# A nanobody against a RhuM family protein

The target was a RhuM family protein from Eubacteriales.

Target sequence: MNEIVLFTDGEKNIEVQVSPDKETVWLTQKQMEELFDVKHVTISEHINNILSSGELDETSVGFSDKSSGGRKPKIYNLDMILSVGYRVNSKRGIAFRRWAKSH

Starting nanobody, numbered sequentially rather than by an antibody scheme: QVQLVESGGGLVQAGDSLRLSCAASGRTSNILILGWFRQAPGKERERVASIKWRTGITDYADSVKGRFTISRDNAKRTLYLQMNTLKPEDTAVYYCAAISINSDLYWGQGTQVTVSS

This is the structural model for those sequences.
């Protein structure tokens, strides 16, 4: 079962799922939107391009344990998070990478 | 673009087995992950099992490990859930789900499974 750890930059708090072996972290698309401060459609386009080009494969995507209140049960691992962060050229992506390496 | 249709639900007694099927149609070559979710009245829809389409790697919720088996037949574009040793707490609507390469999420309409004691 994934452990929940908090990433914060003083204004935003993101509950990050850490795998039991601590080899990767998982975020939902909504959490990536919050992390990078970009719109849903922008995140969706980048994820689409990354998967369709073959840059990342099915191992970068998963189902979360729950789906409630219209929430989509899709989660994305660290590789996907960083690839999206690079494409949106986000300072917070850099900070998140550094945080993820220390955990 | 992908349609999912569940079948195989019904009313059974505790200890019985039941096999669910999910037929996938449309642009199924783009499917990355398939899975089963379930939702009991008043509860959140929860993941039961998932399978990576190409590699066949599976994952199960703790509550069903050892009792349920997920499988797929890529040629028939069909996902299965073999449910053994059913318990009343397994009563729910069971949904098939798929994530495609374009990151779209697809759901079936659900099939009711009722386990009486």
């Amino acid at each position: 079962m994934n452990e929940i750890v908090l990433f914060t930059d003083g204004e935003k708090n993101i509950e990050v799922q850490v795998s039991p072996d601590k080899e990767t972290v998982w975020l939902t698309q909504k959490q990536m939107e919050e992390l990078f401060d970009v719109k849903h459609v922008t995140i969706s386009e980048h994820i689409n391009n990354i998967l369709s080009s073959g840059e990342l494969d099915e191992t970068s995507v998963g189902f979360s344990d729950k789906s409630s209140g219209g929430r989509k049960p899709k989660i994305y691992n660290l590789d996907m998070i960083l690839s999206v962060g690079y494409r949106v050229n986000s300072k917070r992506g850099i900070a998140f990478r550094r945080w993820a390496k220390s955990h | 673009q992908v349609q999912l249709v569940e079948s195989g639900g019904g009313l059974v007694q505790a200890g019985d087995s039941l096999r669910l099927s999910c037929a996938a149609s449309g642009r199924t070559s783009n499917i990355l992950i398939l899975g089963w979710f379930r939702q009991a009245p008043g509860k959140e829809r929860e993941r039961v099992a998932s399978i990576k389409w190409r590699t066949g790697i599976t994952d199960y919720a703790d509550s069903v490990k050892g009792r349920f088996t997920i499988s797929r037949d890529n040629a028939k574009r069909t996902l299965y859930l073999q449910m053994n040793t059913l318990k009343p707490e397994d009563t729910a609507v069971y949904y098939c789900a798929a994530i495609s390469i374009n990151s779209d999420l697809y759901w079936g309409q659900g099939t009711q499974v009722t386990v009486s004691s």

All structures and binding changes described here were computed, not observed in experiments.

## CDR2 and CDR3 near target E58 and N48

As a variant of the starting design, the K52R/N102Y mutant was predicted to be a weaker binder. In CDR2, K52 had packed against target E58 and hydrogen-bonded to the backbone of E58 and V61, while N102 in CDR3 only grazed target N48. The mutant could not be placed reliably, so neither substitution could be singled out.

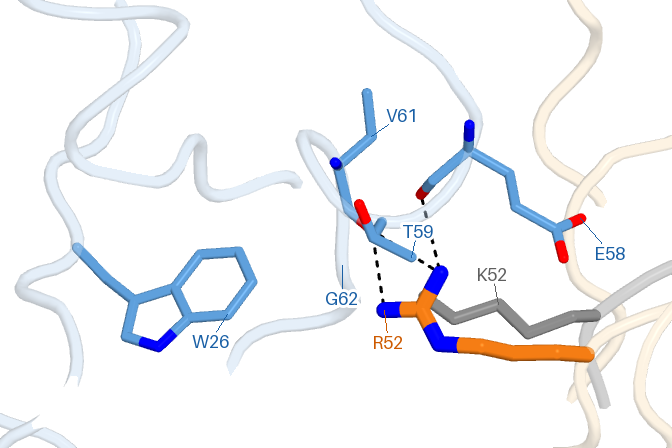
K52R near target E58, T59 and V61, with the old side chain gray, the new one orange and target residues blue. Only one of the repeated predictions is pictured each time, with dashes for its possible hydrogen bonds; the text counts only contacts that most of the models share.

With R54K and I101N, predicted binding stayed about where it was. R54 had brushed target E58, and the lysine made a backbone hydrogen bond to it. I101 had packed on target L51 and S52, which the asparagine scarcely reached. A small gain may have offset a small loss, and the starting design remained the current lead.

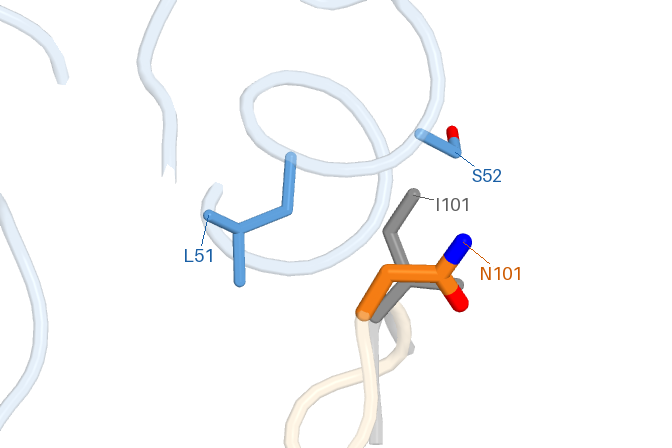
I101N beside target L51 and S52.

## Around target F63 and K74

The computed effect of L34R with S50V was severely detrimental. L34 in CDR1 had lain at the edge of target F63, and S50 in CDR2 had packed against it. No credible complex emerged. A charge or a branched side chain may have been hard to accommodate so near the aromatic ring.

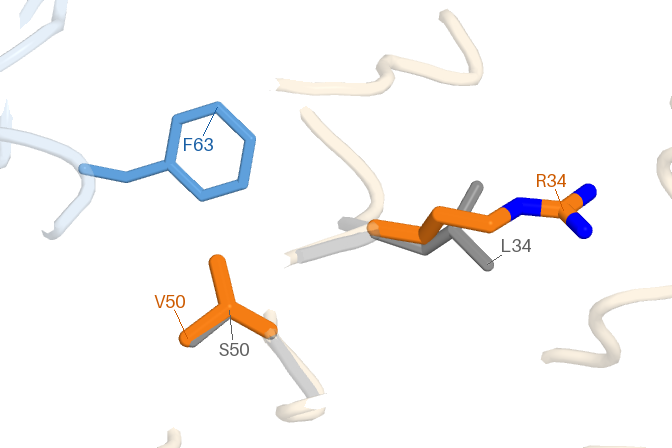
S50V and L34R near target F63, overlaid on the earlier design's pose.

A98Y and I99V, placed together in CDR3, shifted predicted binding sharply downward and left the pose uncertain. A98 had hardly touched target F63, but I99 had rested on V61, F63 and K74. Tyrosine may have crowded the loop, or the shorter valine may have underfilled that greasy patch.

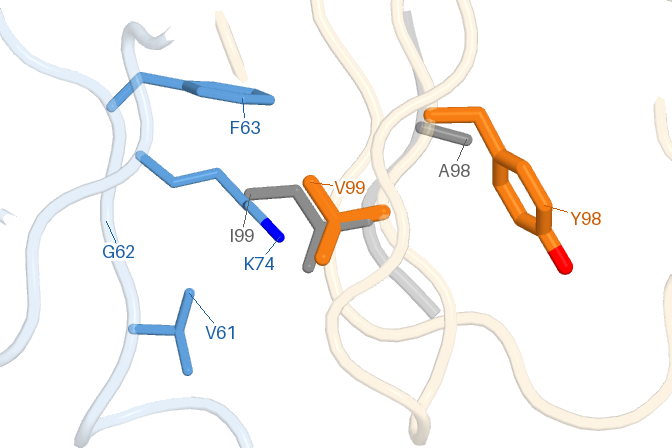
I99V and A98Y with target V61, G62, F63 and K74.

Under I33V and S103N, predicted affinity moved upward. In CDR1, the valine kept target F63 but gave up the isoleucine's contacts with V61 and G62. In CDR3, N103 retained a backbone hydrogen bond to target K74 and a bond to Y76, lost the serine's second bond to K74, and added packing on I47, L51 and Y76.

The larger polar side chain plausibly filled the site better, although it was never tested alone. Framework R45 also traded a backbone bond to target S67 for packing on G70 and R71. This mutant became the current lead.

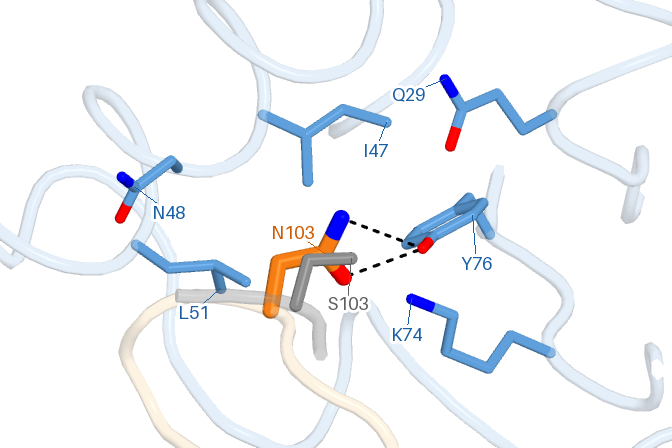
S103N among target I47, L51, K74 and Y76.

## The CDR loops from target N48 to V61

Combining K52R with D59M in CDR2 lowered modelled affinity. R52 kept the lysine's contacts and added a hydrogen bond to the target E58 backbone and packing on T59. Binder position 59 made no lasting contact either way.

These local changes did not explain the decline, though framework R45 and W107 both lost their packing on target R71. Both mutants carrying R52 had now lost ground, suggesting that lysine suited the position better.

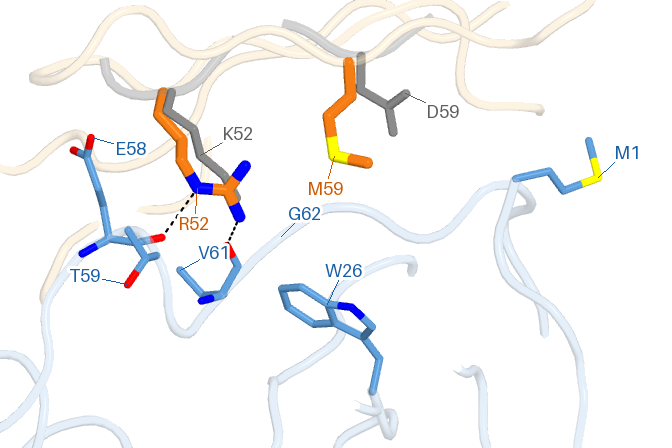
K52R and D59M with target E58, T59 and V61.

The L32D/N102G mutant was predicted to be a far weaker binder than the current lead, with no dependable pose. L32 in CDR1 had packed on target L51 and E58, so aspartate probably replaced a hydrophobic contact with repulsion from E58. N102 had only skimmed target N48 and S52, but glycine could have loosened CDR3.

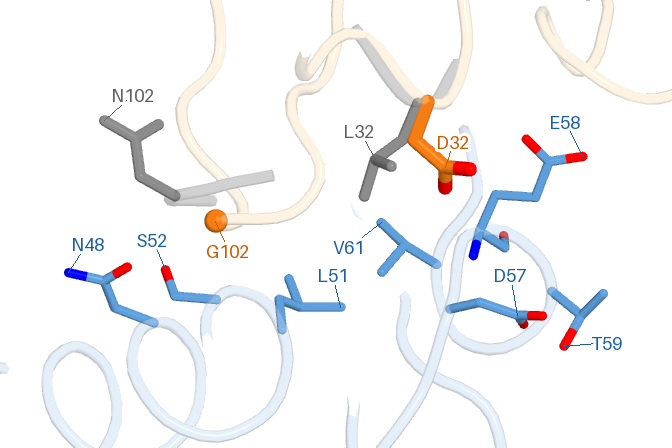
L32D and N102G near target N48, L51, S52 and E58, overlaid on the earlier design's pose.

With A98N and N102D, expected binding fell steeply and the complex was poorly defined. A98 had been marginal to target F63, and N102 to N48 and S52, so lost contacts explained little. This second setback involving position 98 hinted that CDR3 needed a small residue there.

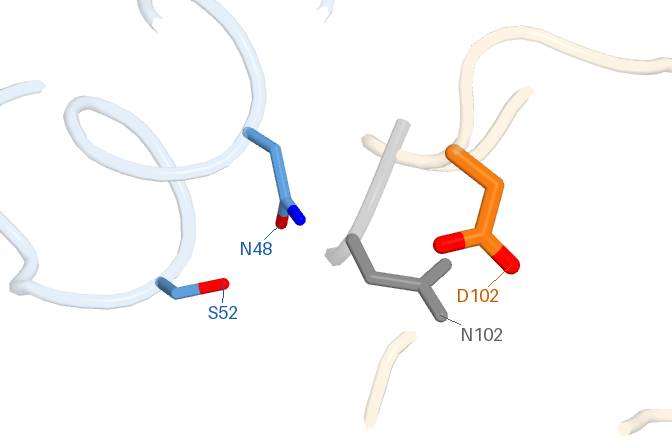
N102D near target N48 and S52, overlaid on the earlier design's pose.

The predicted effect of L32K with R54N was strongly detrimental, and no convincing pose was found. In the current lead, R54 formed a salt bridge with target D57 and a backbone hydrogen bond to E58. Asparagine could not supply that charge, and lysine was presumably a poor replacement for leucine against target L51.

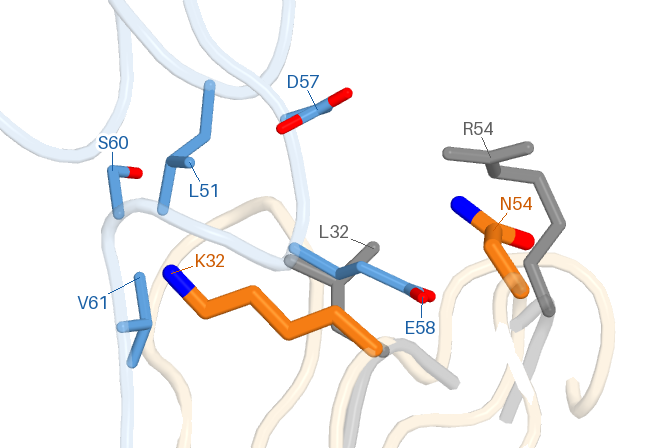
L32K and R54N near target L51, D57 and E58, overlaid on the earlier design's pose.

L32V and R54M, when placed in the current lead, shifted modelled binding unfavorably. V32 still packed on target E58 but no longer on L51. M54 kept the backbone bond to E58 and packed against it, but lost the D57 salt bridge. Losing the positive charge beside two acidic residues may have mattered, though the pairing left that open.

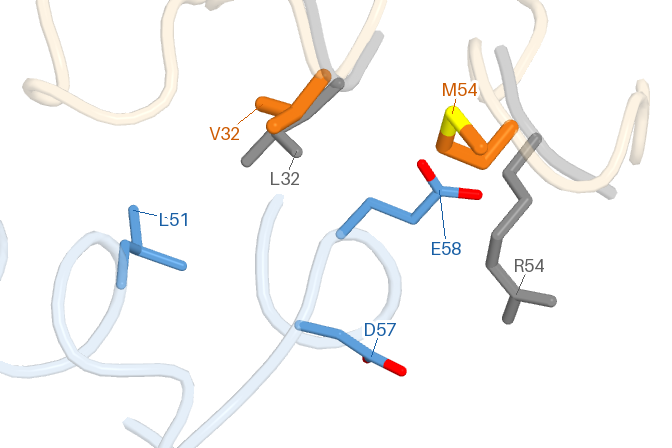
L32V and R54M with target L51, D57 and E58.

## CDR3 and CDR1 around target L51, K74 and Y76

Under I99V and N103Y, predicted affinity dropped a long way, and the binder found no settled position. I99 had covered target V61, F63 and K74, while N103 had packed on I47, L51 and Y76 and bonded to K74 and Y76. Tyrosine may have been too large for that niche, and valine at 99 again fell under suspicion.

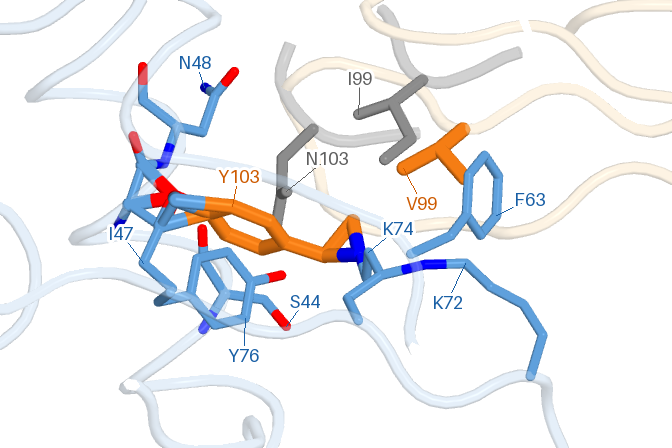
N103Y and I99V with target I47, F63, K74 and Y76.

Pairing L32Y with N103G greatly lowered computed affinity and gave no trustworthy structure. Glycine removed the side chain that had nestled against target I47, L51 and Y76, while tyrosine put a broad ring where leucine had met L51 and E58. Either could have been responsible.

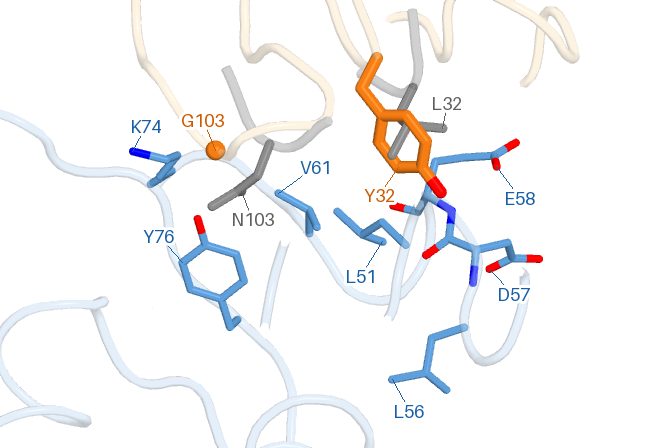
N103G and L32Y with target L51, E58, K74 and Y76.

The L32R/L105F mutant was predicted to bind much more weakly than the current lead, and its placement was unreliable. L105 in CDR3 had fitted against target F63, P73 and K74, where a rigid ring may have been awkward. Arginine also introduced a charge at the binder's L32 contact with target L51.

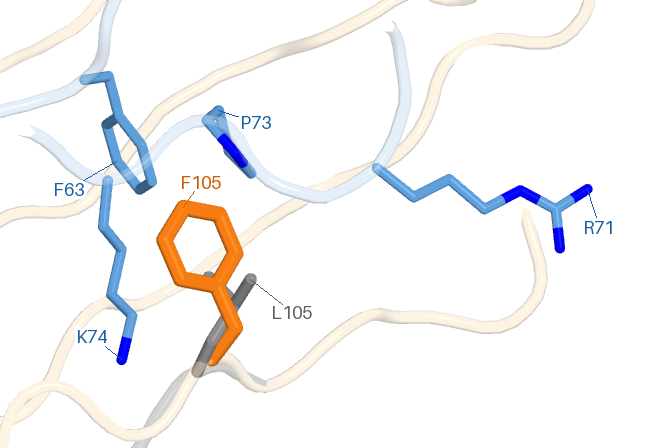
L105F near target F63, P73 and K74, overlaid on the earlier design's pose.

With L32R and N102R, expected binding again went far down, without a believable pose. L32 had packed on target L51 and E58, whereas N102 had been peripheral. The recurring L32R suggested that the nearby acid E58 did not make this a good site for a positive charge.

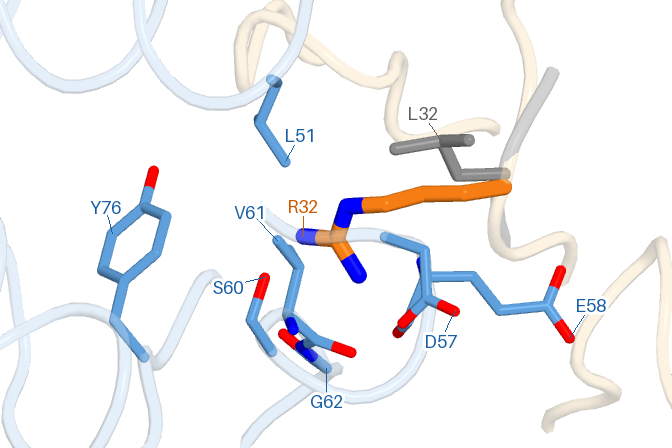
L32R near target L51, D57 and E58, overlaid on the earlier design's pose.

The modelled effect of L32I with L34F was roughly neutral, and the current lead stood. I32 packed on target E58 but not L51, and F34 grazed F63 as the leucine had. Framework R45 and W107 lost their packing on target R71. Neither the L51 contact nor that packing therefore looked indispensable, and position 32 seemed chiefly to need an aliphatic side chain of about leucine's size.

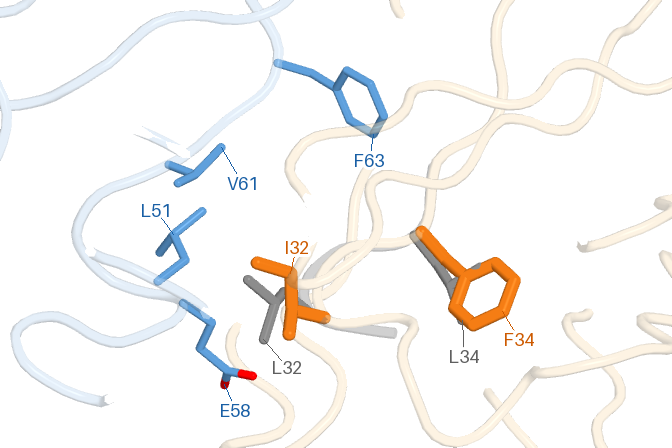
L32I and L34F with target L51, E58 and F63.

L32R and S50R, introduced together, shifted predicted binding heavily for the worse and left the complex unresolved. S50 now only brushed target F63, but arginine may have overcrowded that spot. L32R once more replaced the leucine lying on target L51 and E58, so S50R could not be judged separately.

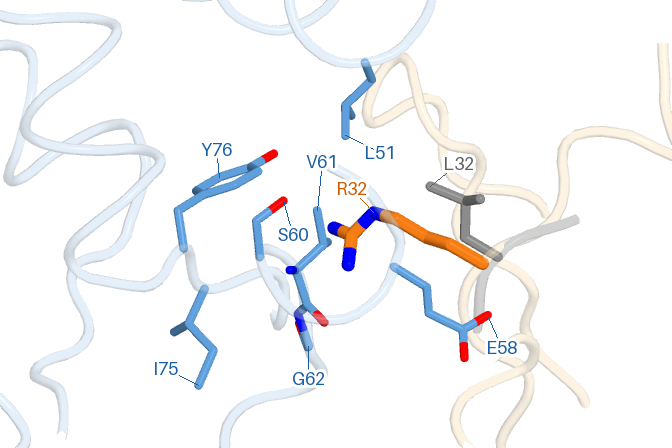
L32R near target L51, E58 and V61, overlaid on the earlier design's pose.

## Target D57, the N48–S52 helix and the F63 strand

Under T55Q and I101K, predicted affinity rose. T55 in CDR2 had made two hydrogen bonds to target E58. The longer glutamine kept the backbone bond, packed on E58 and reached D57 with a new hydrogen bond. In CDR3, K101 exchanged the isoleucine's packing on target L51 for a backbone hydrogen bond to S52.

The amide plausibly suited this acidic stretch, although the credit could not be divided. Both substitutions entered the current lead.

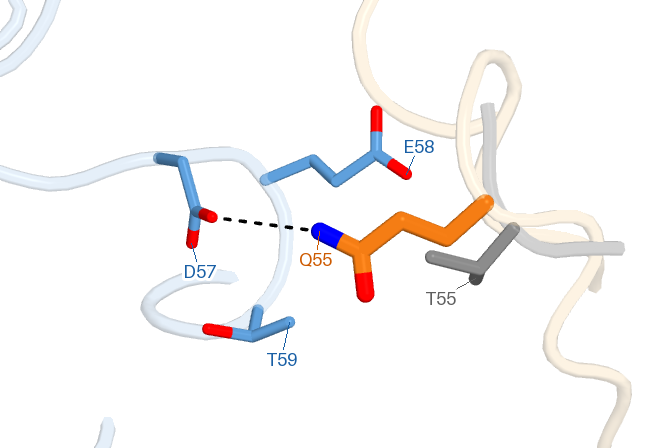
T55Q beside target D57, E58 and T59.

Combining I99D with L105Q cut computed affinity drastically, and no clear binding mode survived. I99 had packed on target V61, G62, F63 and K74, and L105 on F63, P73 and K74. Making both polar probably stripped the hydrophobic cover from F63, a cost that any attraction between aspartate and K74 did not appear to repay.

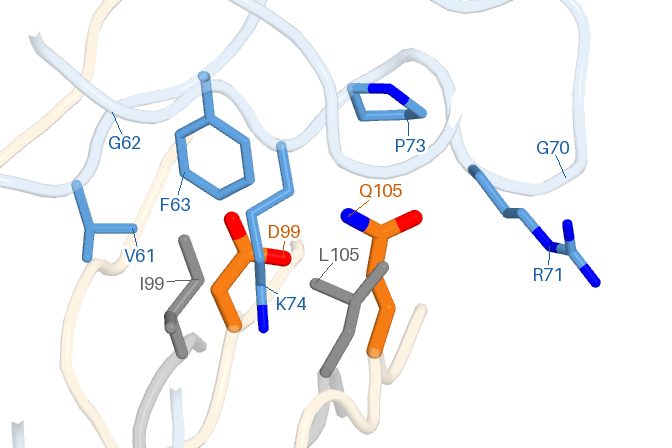
I99D and L105Q near target V61, F63, P73 and K74.

As a variant of the current lead, W53T/N102Y was predicted to be a stronger binder, and it was carried forward. Position 53 in CDR2 barely reached target E58 as either residue, though neighboring R54 gained packing there. Y102 turned a glancing contact into packing on target N48 and S52, with a backbone hydrogen bond to N48.

The ring lying against the helix was the likelier contributor, but this was not isolated. N102Y had also been in the weaker first mutant, so K52R or the different background may have accounted for that result.

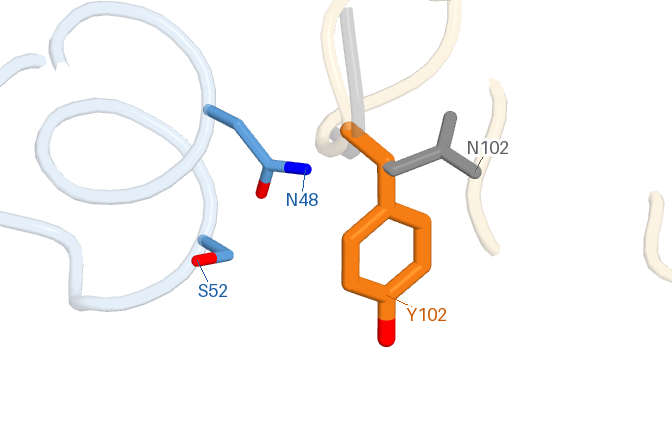
N102Y beside target N48 and S52.

## What the target wants from a binder

The best design carried I33V, W53T, T55Q, I101K, N102Y and S103N. It was predicted to bind far better than the start, with moderate confidence in its interface.

Final sequence: QVQLVESGGGLVQAGDSLRLSCAASGRTSNILVLGWFRQAPGKERERVASIKTRQGITDYADSVKGRFTISRDNAKRTLYLQMNTLKPEDTAVYYCAAISKYNDLYWGQGTQVTVSS

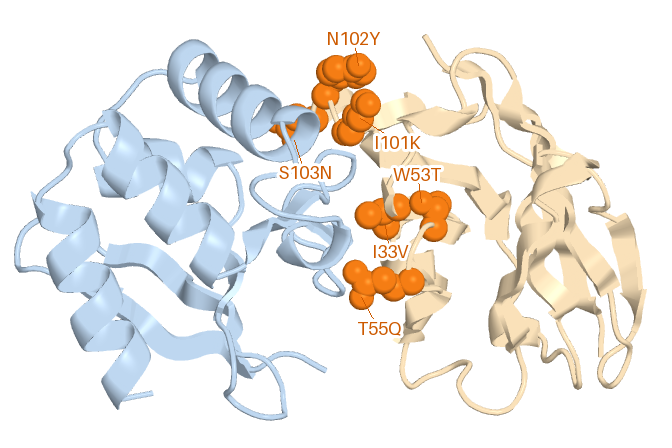
The final complex, with the target pale blue, the binder pale orange and side chains that differ from the start as orange spheres.

The predictions favored hydrophobic cover over target V61, F63, P73 and K74, supplied by binder V33, I99 and L105 with A97, F37 and W107. Along target D57 and E58, they favored hydrogen-bond donors: K52, a basic residue at 54 and Q55. Beside these, position 32 did best as leucine or isoleucine. Target I47, K74 and Y76 appeared to suit a compact amide at 103, while N48 and S52 accommodated Y102 and the backbone of K101.

The predictions disfavored charged or aromatic residues at binder position 32, arginine at 52, larger residues at 50 or 98, shorter or polar ones at 99, phenylalanine or glutamine at 105, and glycine or tyrosine at 103. Because every mutant carried two substitutions, these preferences remained inferences, firmest where the same pattern recurred with different partners.